The binder covered a mostly helical surface of Unc-45 myosin chaperone B from Clupeocephala, possibly a single domain of that protein. An exposed phenylalanine and glutamine lay there beside small hydrophobic residues, with charged side chains, mainly basic, around the edge. Every structure and effect described here was computed, and none rests on a binding measurement.

Target: MTMGEIADPVQLKDEGNKHFQAGEIDKAIECYTKAIKFSKDKKALAVIYRNRSACFLKKVRILYTLQAYIKHILFQH

Starting antibody Fv: VH: QVQLQESGPGLVAPSQSLSITCTVSGFSLTSYPVNWVRQPPGKGLEWLGMIKPGGSTSYNSALKSRLSISKDNSKSQVFLKMNSLHTDDTARYYCARSNKVSFDYWGQGTTLTVSS VL: DIVLTQSPASLSASVGETVTITCRASGNIYYVLAWYQQKQGKSPQLLVYYSFMLQDGVPSRFSGSGSGTQYSLKINSLQPDDFGSYYCQHLSRSSATFGGGTKLEIK

Predicted structure:
């Protein structure tokens, strides 16, 4: 079954959730963004947007963690 | 289908060792960590330790000296060993798969009774 | 190590009521908090991960919220099947820890 046959927003959201759980954040964003594009239900859209925001929160946390680690190494010599 | 199943001796005397096996199916032990959790009768959940896909382990610091977790990837089995058993070790023992954020699949658990 | 303090330890409620269970972390856990339901005699089942994301198949009357050190699970319109124990959990790369649990009983 190809990705073109899975144009159902619910299935795309569920696939995004699986990628998020696996730590595959960019793939999760891609799935959620496609789900948003094909979704017409306001309640479903709110859930998908909230789930996609979790991806961005996690990316920001990863960046801050890496930045703090680099600062620690630089100050320790 | 992802499944985990624990098997163990059921009843063990104090001071002896426990050995419990978690047999998994529907996923590879090279892709997901497996965790051990216990629950004494009527009490809460206590994490015991984990084994990661690469084979490294981590343990509950309070129990670390008595615990050993290992696995056989080819048999899809994870092993929990606990030495120097006390009656306080009486509990239901679970294995659970983790992903990056949660324990998404649990076995049904196996009961261990430590009694003279 | 992160310690999770879950409250209340027990709670009585009627079908149709709304209840909230809280979980406080000893340090910032950055949304990495899961909620589990355990019915009598059964294994725990995942309800919520990453503070607010609902596991597939869990009814929308369950919701999670919180950030930093303060997290909550809310159950709207309690059903008979919702009675049991609830646990919060924080998972890191090298450890996991559970809250002490909340027993939800029918009033």

Numbering is sequential along each chain. Binder residues carry VH or VL, and unprefixed residues belong to the target. At the start, CDR-H3 gathered around Q21, CDR-L2 lay across F20 and A54, and CDR-L1 reached L57 and R61. Each variant was compared with the baseline, the best design up to that point.

VL Y49F with VL A96S was predicted to be advantageous. The framework tyrosine had packed on F20 and Q21 and hydrogen-bonded to Q21. Phenylalanine gave up that bond, kept the packing and added N17, suggesting that the ring mattered more than its hydroxyl. VL 96, in CDR-L3, had no lasting target contact either way. Both replacements entered the baseline.

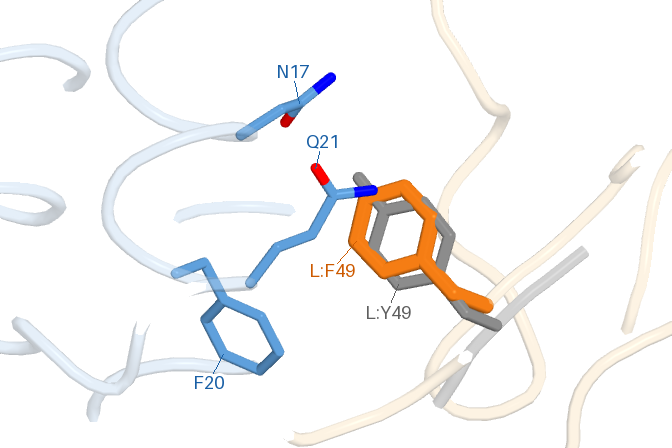
VL Y49F beside N17, F20 and Q21, with the old side chain gray, the new one orange and target residues blue. Here and below, any dashes link polar atoms that lie close in one sampled model; the discussion ignores those that don't recur across predictions.

VH V101T with VL F49Y was predicted to be severely damaging. The more polar threonine in CDR-H3 touched F20 instead of Q21. The restored tyrosine lost N17 without regaining its hydrogen bond, and a salt bridge from VL D56 to K18 disappeared. The added hydroxyls may have cost burial while finding no partners.

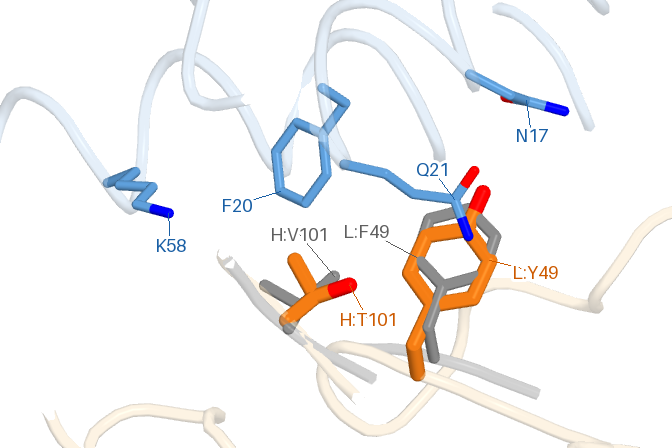
VL F49Y and VH V101T with N17, F20, Q21 and K58.

Combining VH N99S and VL Y50V was predicted to be highly damaging, and no reliable binding mode emerged. The asparagine had rested against Q21, and the CDR-L2 tyrosine against F20 and A54. Both new side chains were shorter, and valine probably could not cover what the ring had.

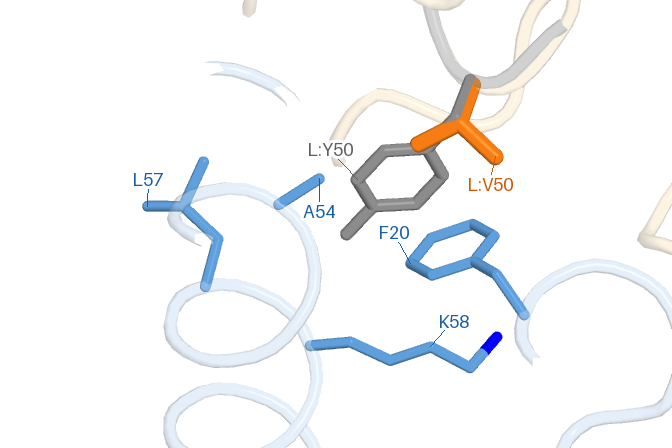
VL Y50V overlaid on the baseline pose, near F20, A54, L57 and K58.

The prediction for VH N99D with VL Y50N was also severely damaging, with the binder's placement uncertain. Aspartate put a charge where a neutral amide had met Q21, while asparagine offered F20 and A54 a small polar group in place of an aromatic face. Either could have been responsible.

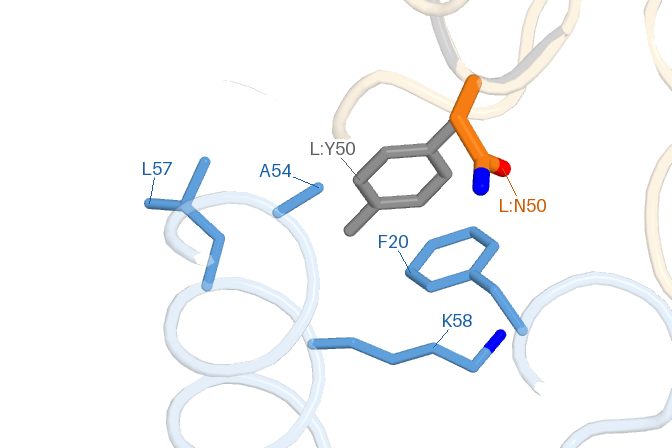
VL Y50N superimposed on the baseline pose, with F20, A54, L57 and K58.

VH S102L with VL F52L was predicted to be strongly damaging and gave no trustworthy complex. The serine had only grazed Q21, so leucine may have crowded CDR-H3. The CDR-L2 phenylalanine had lain against R50 and A54, where branched leucine would lack its flat surface.

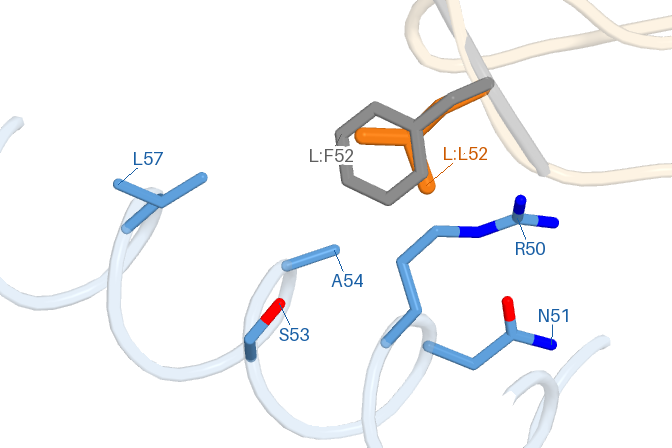
VL F52L placed on the baseline pose, beside R50, N51, A54 and L57.

VL Y31D with VL D56L was predicted to be advantageous. In CDR-L1, the new aspartate gave up the tyrosine's contact with L57. At the end of CDR-L2, leucine kept the packing on D14 and removed a clash of like charges with it, at the price of a hydrogen bond to N17 and the K18 salt bridge. VL F52 also gained N51. Relief of repulsion may have outweighed the losses, though the two replacements were not separated. Both were carried forward.

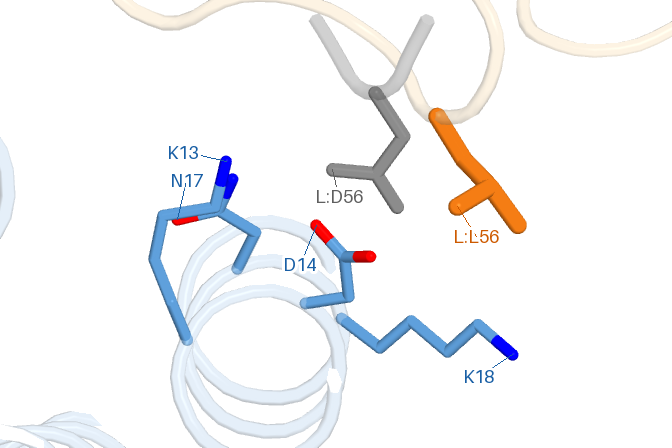
VL D56L with K13, D14, N17 and K18.

Together, VH K100S, VH V101H and VL F52Q were predicted to be severely damaging, leaving the docking unresolved. The lysine had packed on Q21 and A22 and made a backbone-to-backbone hydrogen bond with Q21, which the valine also touched. Histidine and glutamine put polar groups at two nonpolar packing positions, the latter removing the ring from R50, N51 and A54.

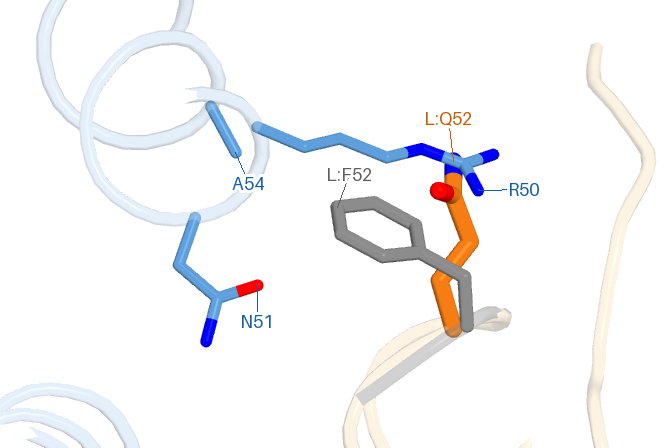
VL F52Q overlaid on the baseline pose, near R50, N51 and A54.

A variant carrying VL Y30M, VL F49I and VL F52Y was predicted to be very damaging. No dependable structure was obtained. It removed the rings that had lain on R61 and on N17 and Q21, and added a hydroxyl near R50, N51 and A54, so several footholds were disturbed at once.

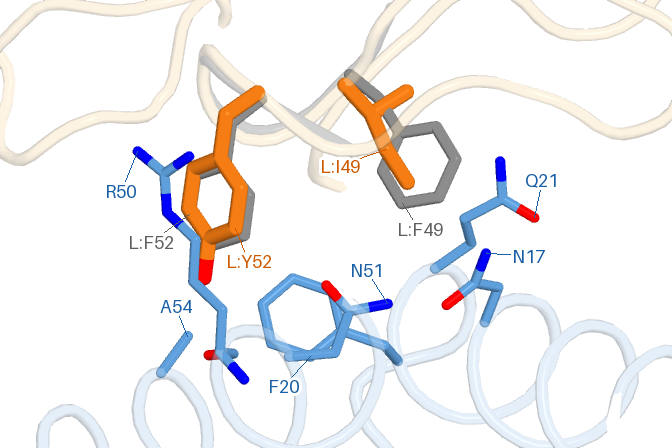
VL F52Y and VL F49I on the baseline pose, with N17, F20, Q21, R50, N51 and A54.

VH K100R, VL F49Y and VL Y50L were jointly predicted to be severely damaging, with no clear orientation on the target. Arginine brought a bulkier tip toward Q21 and A22, and the hydroxyl returned near N17 and Q21. Leucine, though hydrophobic, was perhaps too short to span F20, A54 and K58 as VL Y50 had.

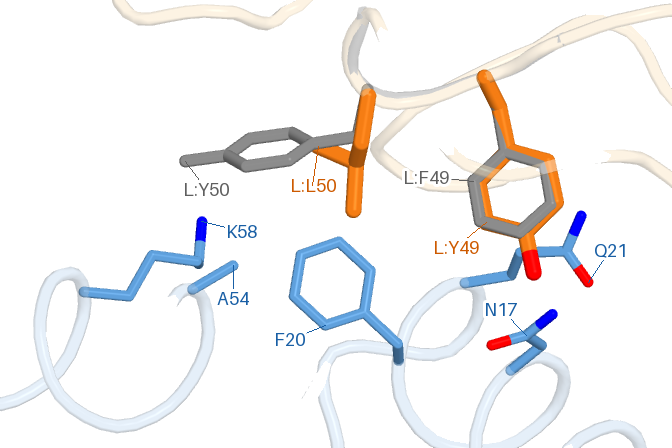
VL Y50L and VL F49Y superimposed on the baseline pose, near F20, Q21, A54 and K58.

For VH N99G, VL F52Y and VL Q55Y, the predicted effect was highly damaging and the modelled complex unreliable. Q21 stood to lose both its packing with VH N99 and its hydrogen bond with VL Q55, so the extra hydroxyl near R50, N51 and A54 could not be blamed alone.

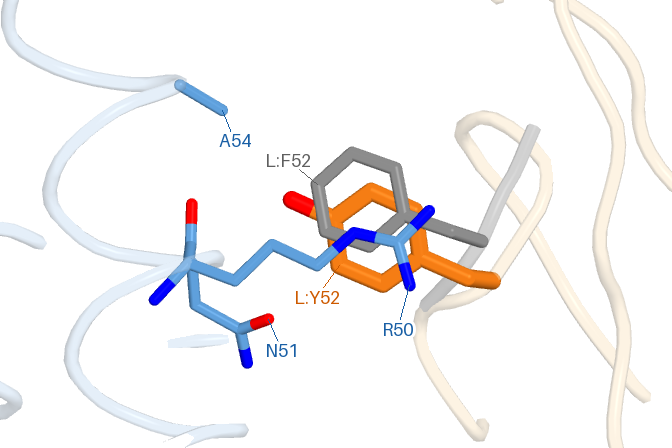
VL F52Y with R50, N51 and A54.

VH K100R with VL F49Y and VL M53F was predicted to be strongly damaging, and the binder found no settled position. Besides repeating two replacements next to Q21, this variant put a rigid ring where flexible methionine had packed on F20 and N51. The old contacts did not identify the cause.

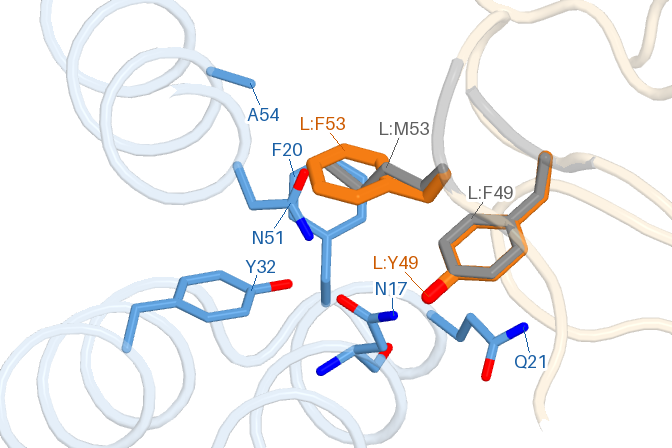
VL M53F and VL F49Y placed on the baseline pose, with N17, F20, Q21, N51 and A54.

The combination of VH K100G, VH V101A and VL Y30F was predicted to be severely damaging and yielded no credible fit. It trimmed away side chains that had covered Q21 and A22, and glycine may have loosened the backbone that bonded to Q21. The ring next to R61 lost only its hydroxyl.

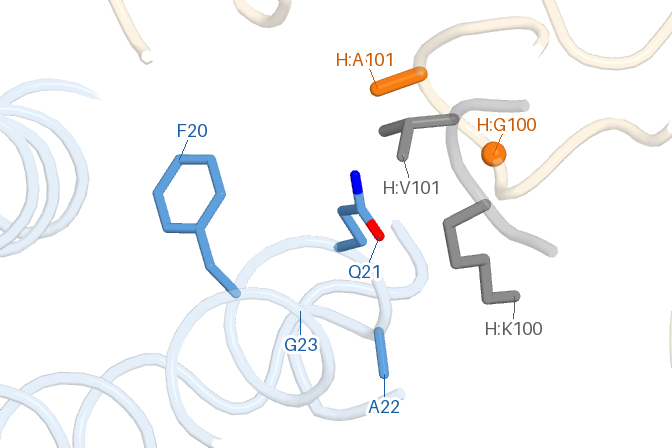
VH K100G and VH V101A with F20, Q21, A22 and G23.

VH K100S with VL M53F was predicted to be tolerated, with essentially no net change. Serine traded the lysine's packing for hydrogen bonds to the backbone of F20 and Q21, while the backbone-to-backbone bond survived. Phenylalanine kept F20 and N51 and added A54, although VL F52 lost N51. The earlier losses involving these two replacements therefore probably came from their companions. The baseline stayed unchanged.

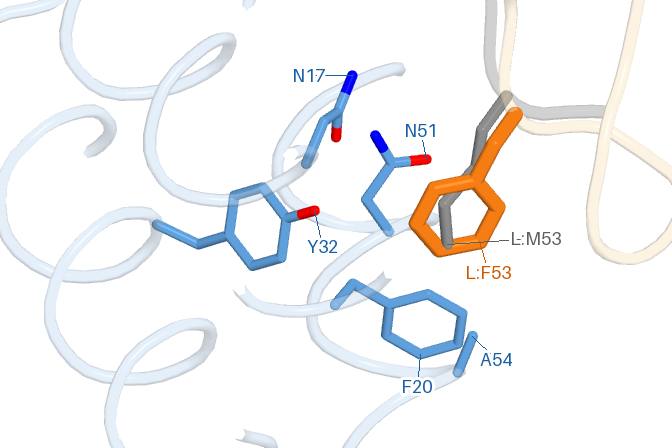
VL M53F beside N17, F20, Y32, N51 and A54 of the target.

VL Y30E, VL M53F and VL L91K together were predicted to be advantageous. Glutamate kept the tyrosine's packing on R61 and added a backbone hydrogen bond, and in this model the neighbouring VL D31 formed a salt bridge with R61. VL F53 again added A54 as VL F52 lost N51, while VL 91 in CDR-L3 made no persistent contact. An acidic CDR-L1 facing a basic edge was a plausible source of the gain. All three joined the baseline.

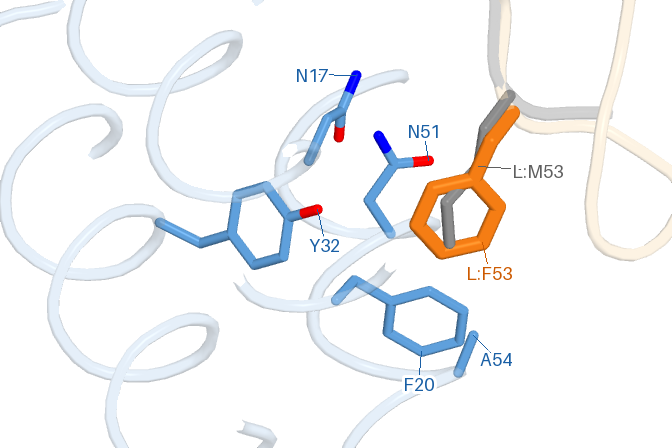
VL M53F with the target's N17, F20, Y32, N51 and A54.

VL D31L with VL F49Y and VL L56D was predicted to be highly damaging, and the interface could not be modelled with confidence. Leucine could not keep the R61 salt bridge, the hydroxyl returned near N17, F20 and Q21, and aspartate presumably revived the repulsion with D14.

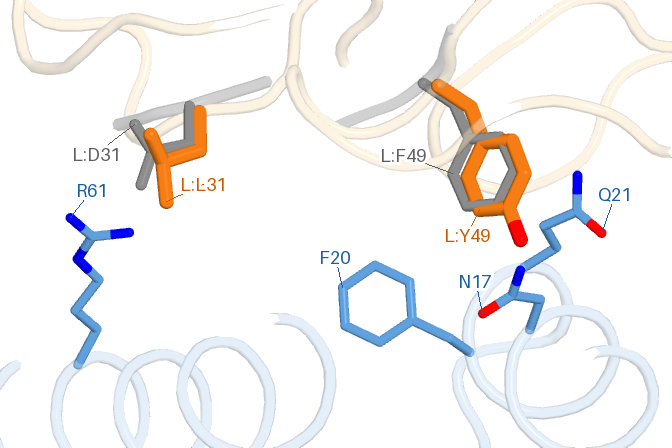
VL F49Y and VL D31L overlaid on the baseline pose, near N17, F20, Q21 and R61.

VH K100S, VH V101L and VL V32D were predicted to be advantageous as a set. Serine exchanged packing on Q21, A22 and G23 for hydrogen bonds to the backbone of F20, Q21 and G23, and the backbone-to-backbone bond remained. Leucine reached F20 as well as Q21, though VL F49 lost F20. In CDR-L1, where valine had made no regular contact, aspartate formed a salt bridge with K58, on which VL Y50 now also packed. These chemical matches could each have contributed, and all three replacements were kept.

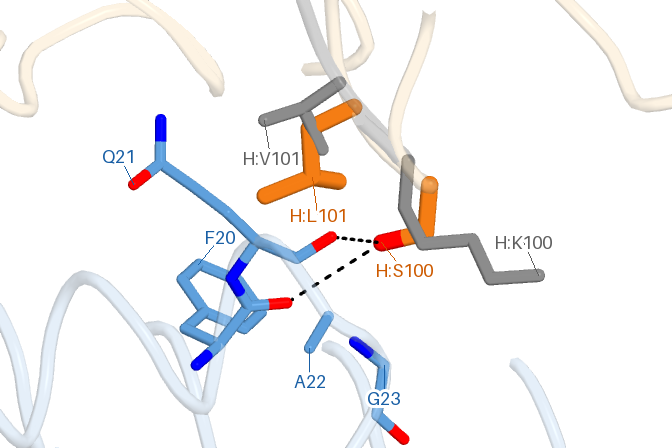
VH K100S and VH V101L with F20, Q21, A22 and G23.

VL F49Y with VL Y50R was predicted to be severely damaging, with no convincing placement. VL Y50 had packed on F20, A54 and K58 and hydrogen-bonded to R61. Arginine removed that ring and probably faced repulsion from both basic residues, while VL 49 again carried a hydroxyl near N17 and Q21.

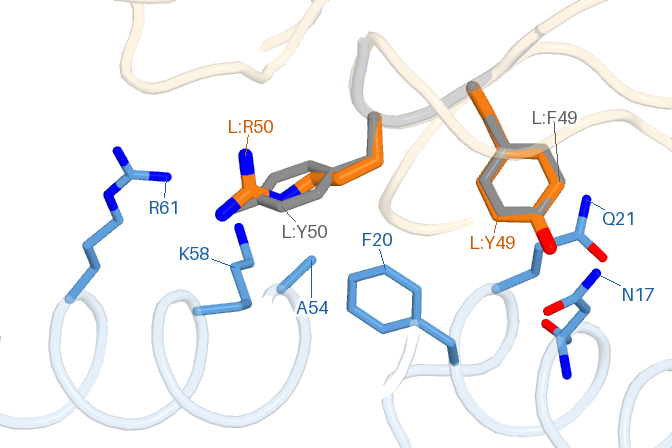
VL Y50R and VL F49Y on the baseline pose, with F20, Q21, A54, K58 and R61.

The best design overall carried VH K100S and V101L, with VL Y30E, Y31D, V32D, Y49F, M53F, D56L, L91K and A96S. It was predicted to be far better than the start, and its interface was modelled with confidence.

Final design: VH: QVQLQESGPGLVAPSQSLSITCTVSGFSLTSYPVNWVRQPPGKGLEWLGMIKPGGSTSYNSALKSRLSISKDNSKSQVFLKMNSLHTDDTARYYCARSNSLSFDYWGQGTTLTVSS VL: DIVLTQSPASLSASVGETVTITCRASGNIEDDLAWYQQKQGKSPQLLVFYSFFLQLGVPSRFSGSGSGTQYSLKINSLQPDDFGSYYCQHKSRSSSTFGGGTKLEIK

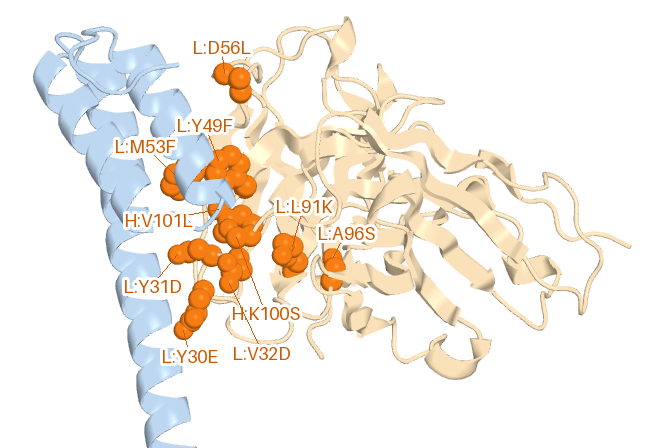
The whole final complex, with the target pale blue, the binder pale orange and side chains that differ from the start as orange spheres.

The predictions favored an aromatic core over F20, A54 and their neighbours, made of tyrosine at VL 50 and phenylalanine at VL 49, 52 and 53, although methionine also served at VL 53. Around Q21 they favored VH N99, VL Q55, a nonpolar side chain such as leucine at VH 101, and serine or lysine at VH 100, whose backbone bonded to Q21. At the edges they favored acidic residues at VL 30 to 32, facing K58 and R61, and an uncharged VL 56 beside D14.

The predictions argued against replacing VL Y50 or VL F52, restoring tyrosine at VL 49, putting a polar or very small residue at VH 101, and placing like charges near D14, K58 or R61. Every variant changed several positions, so these preferences were inferred from combinations.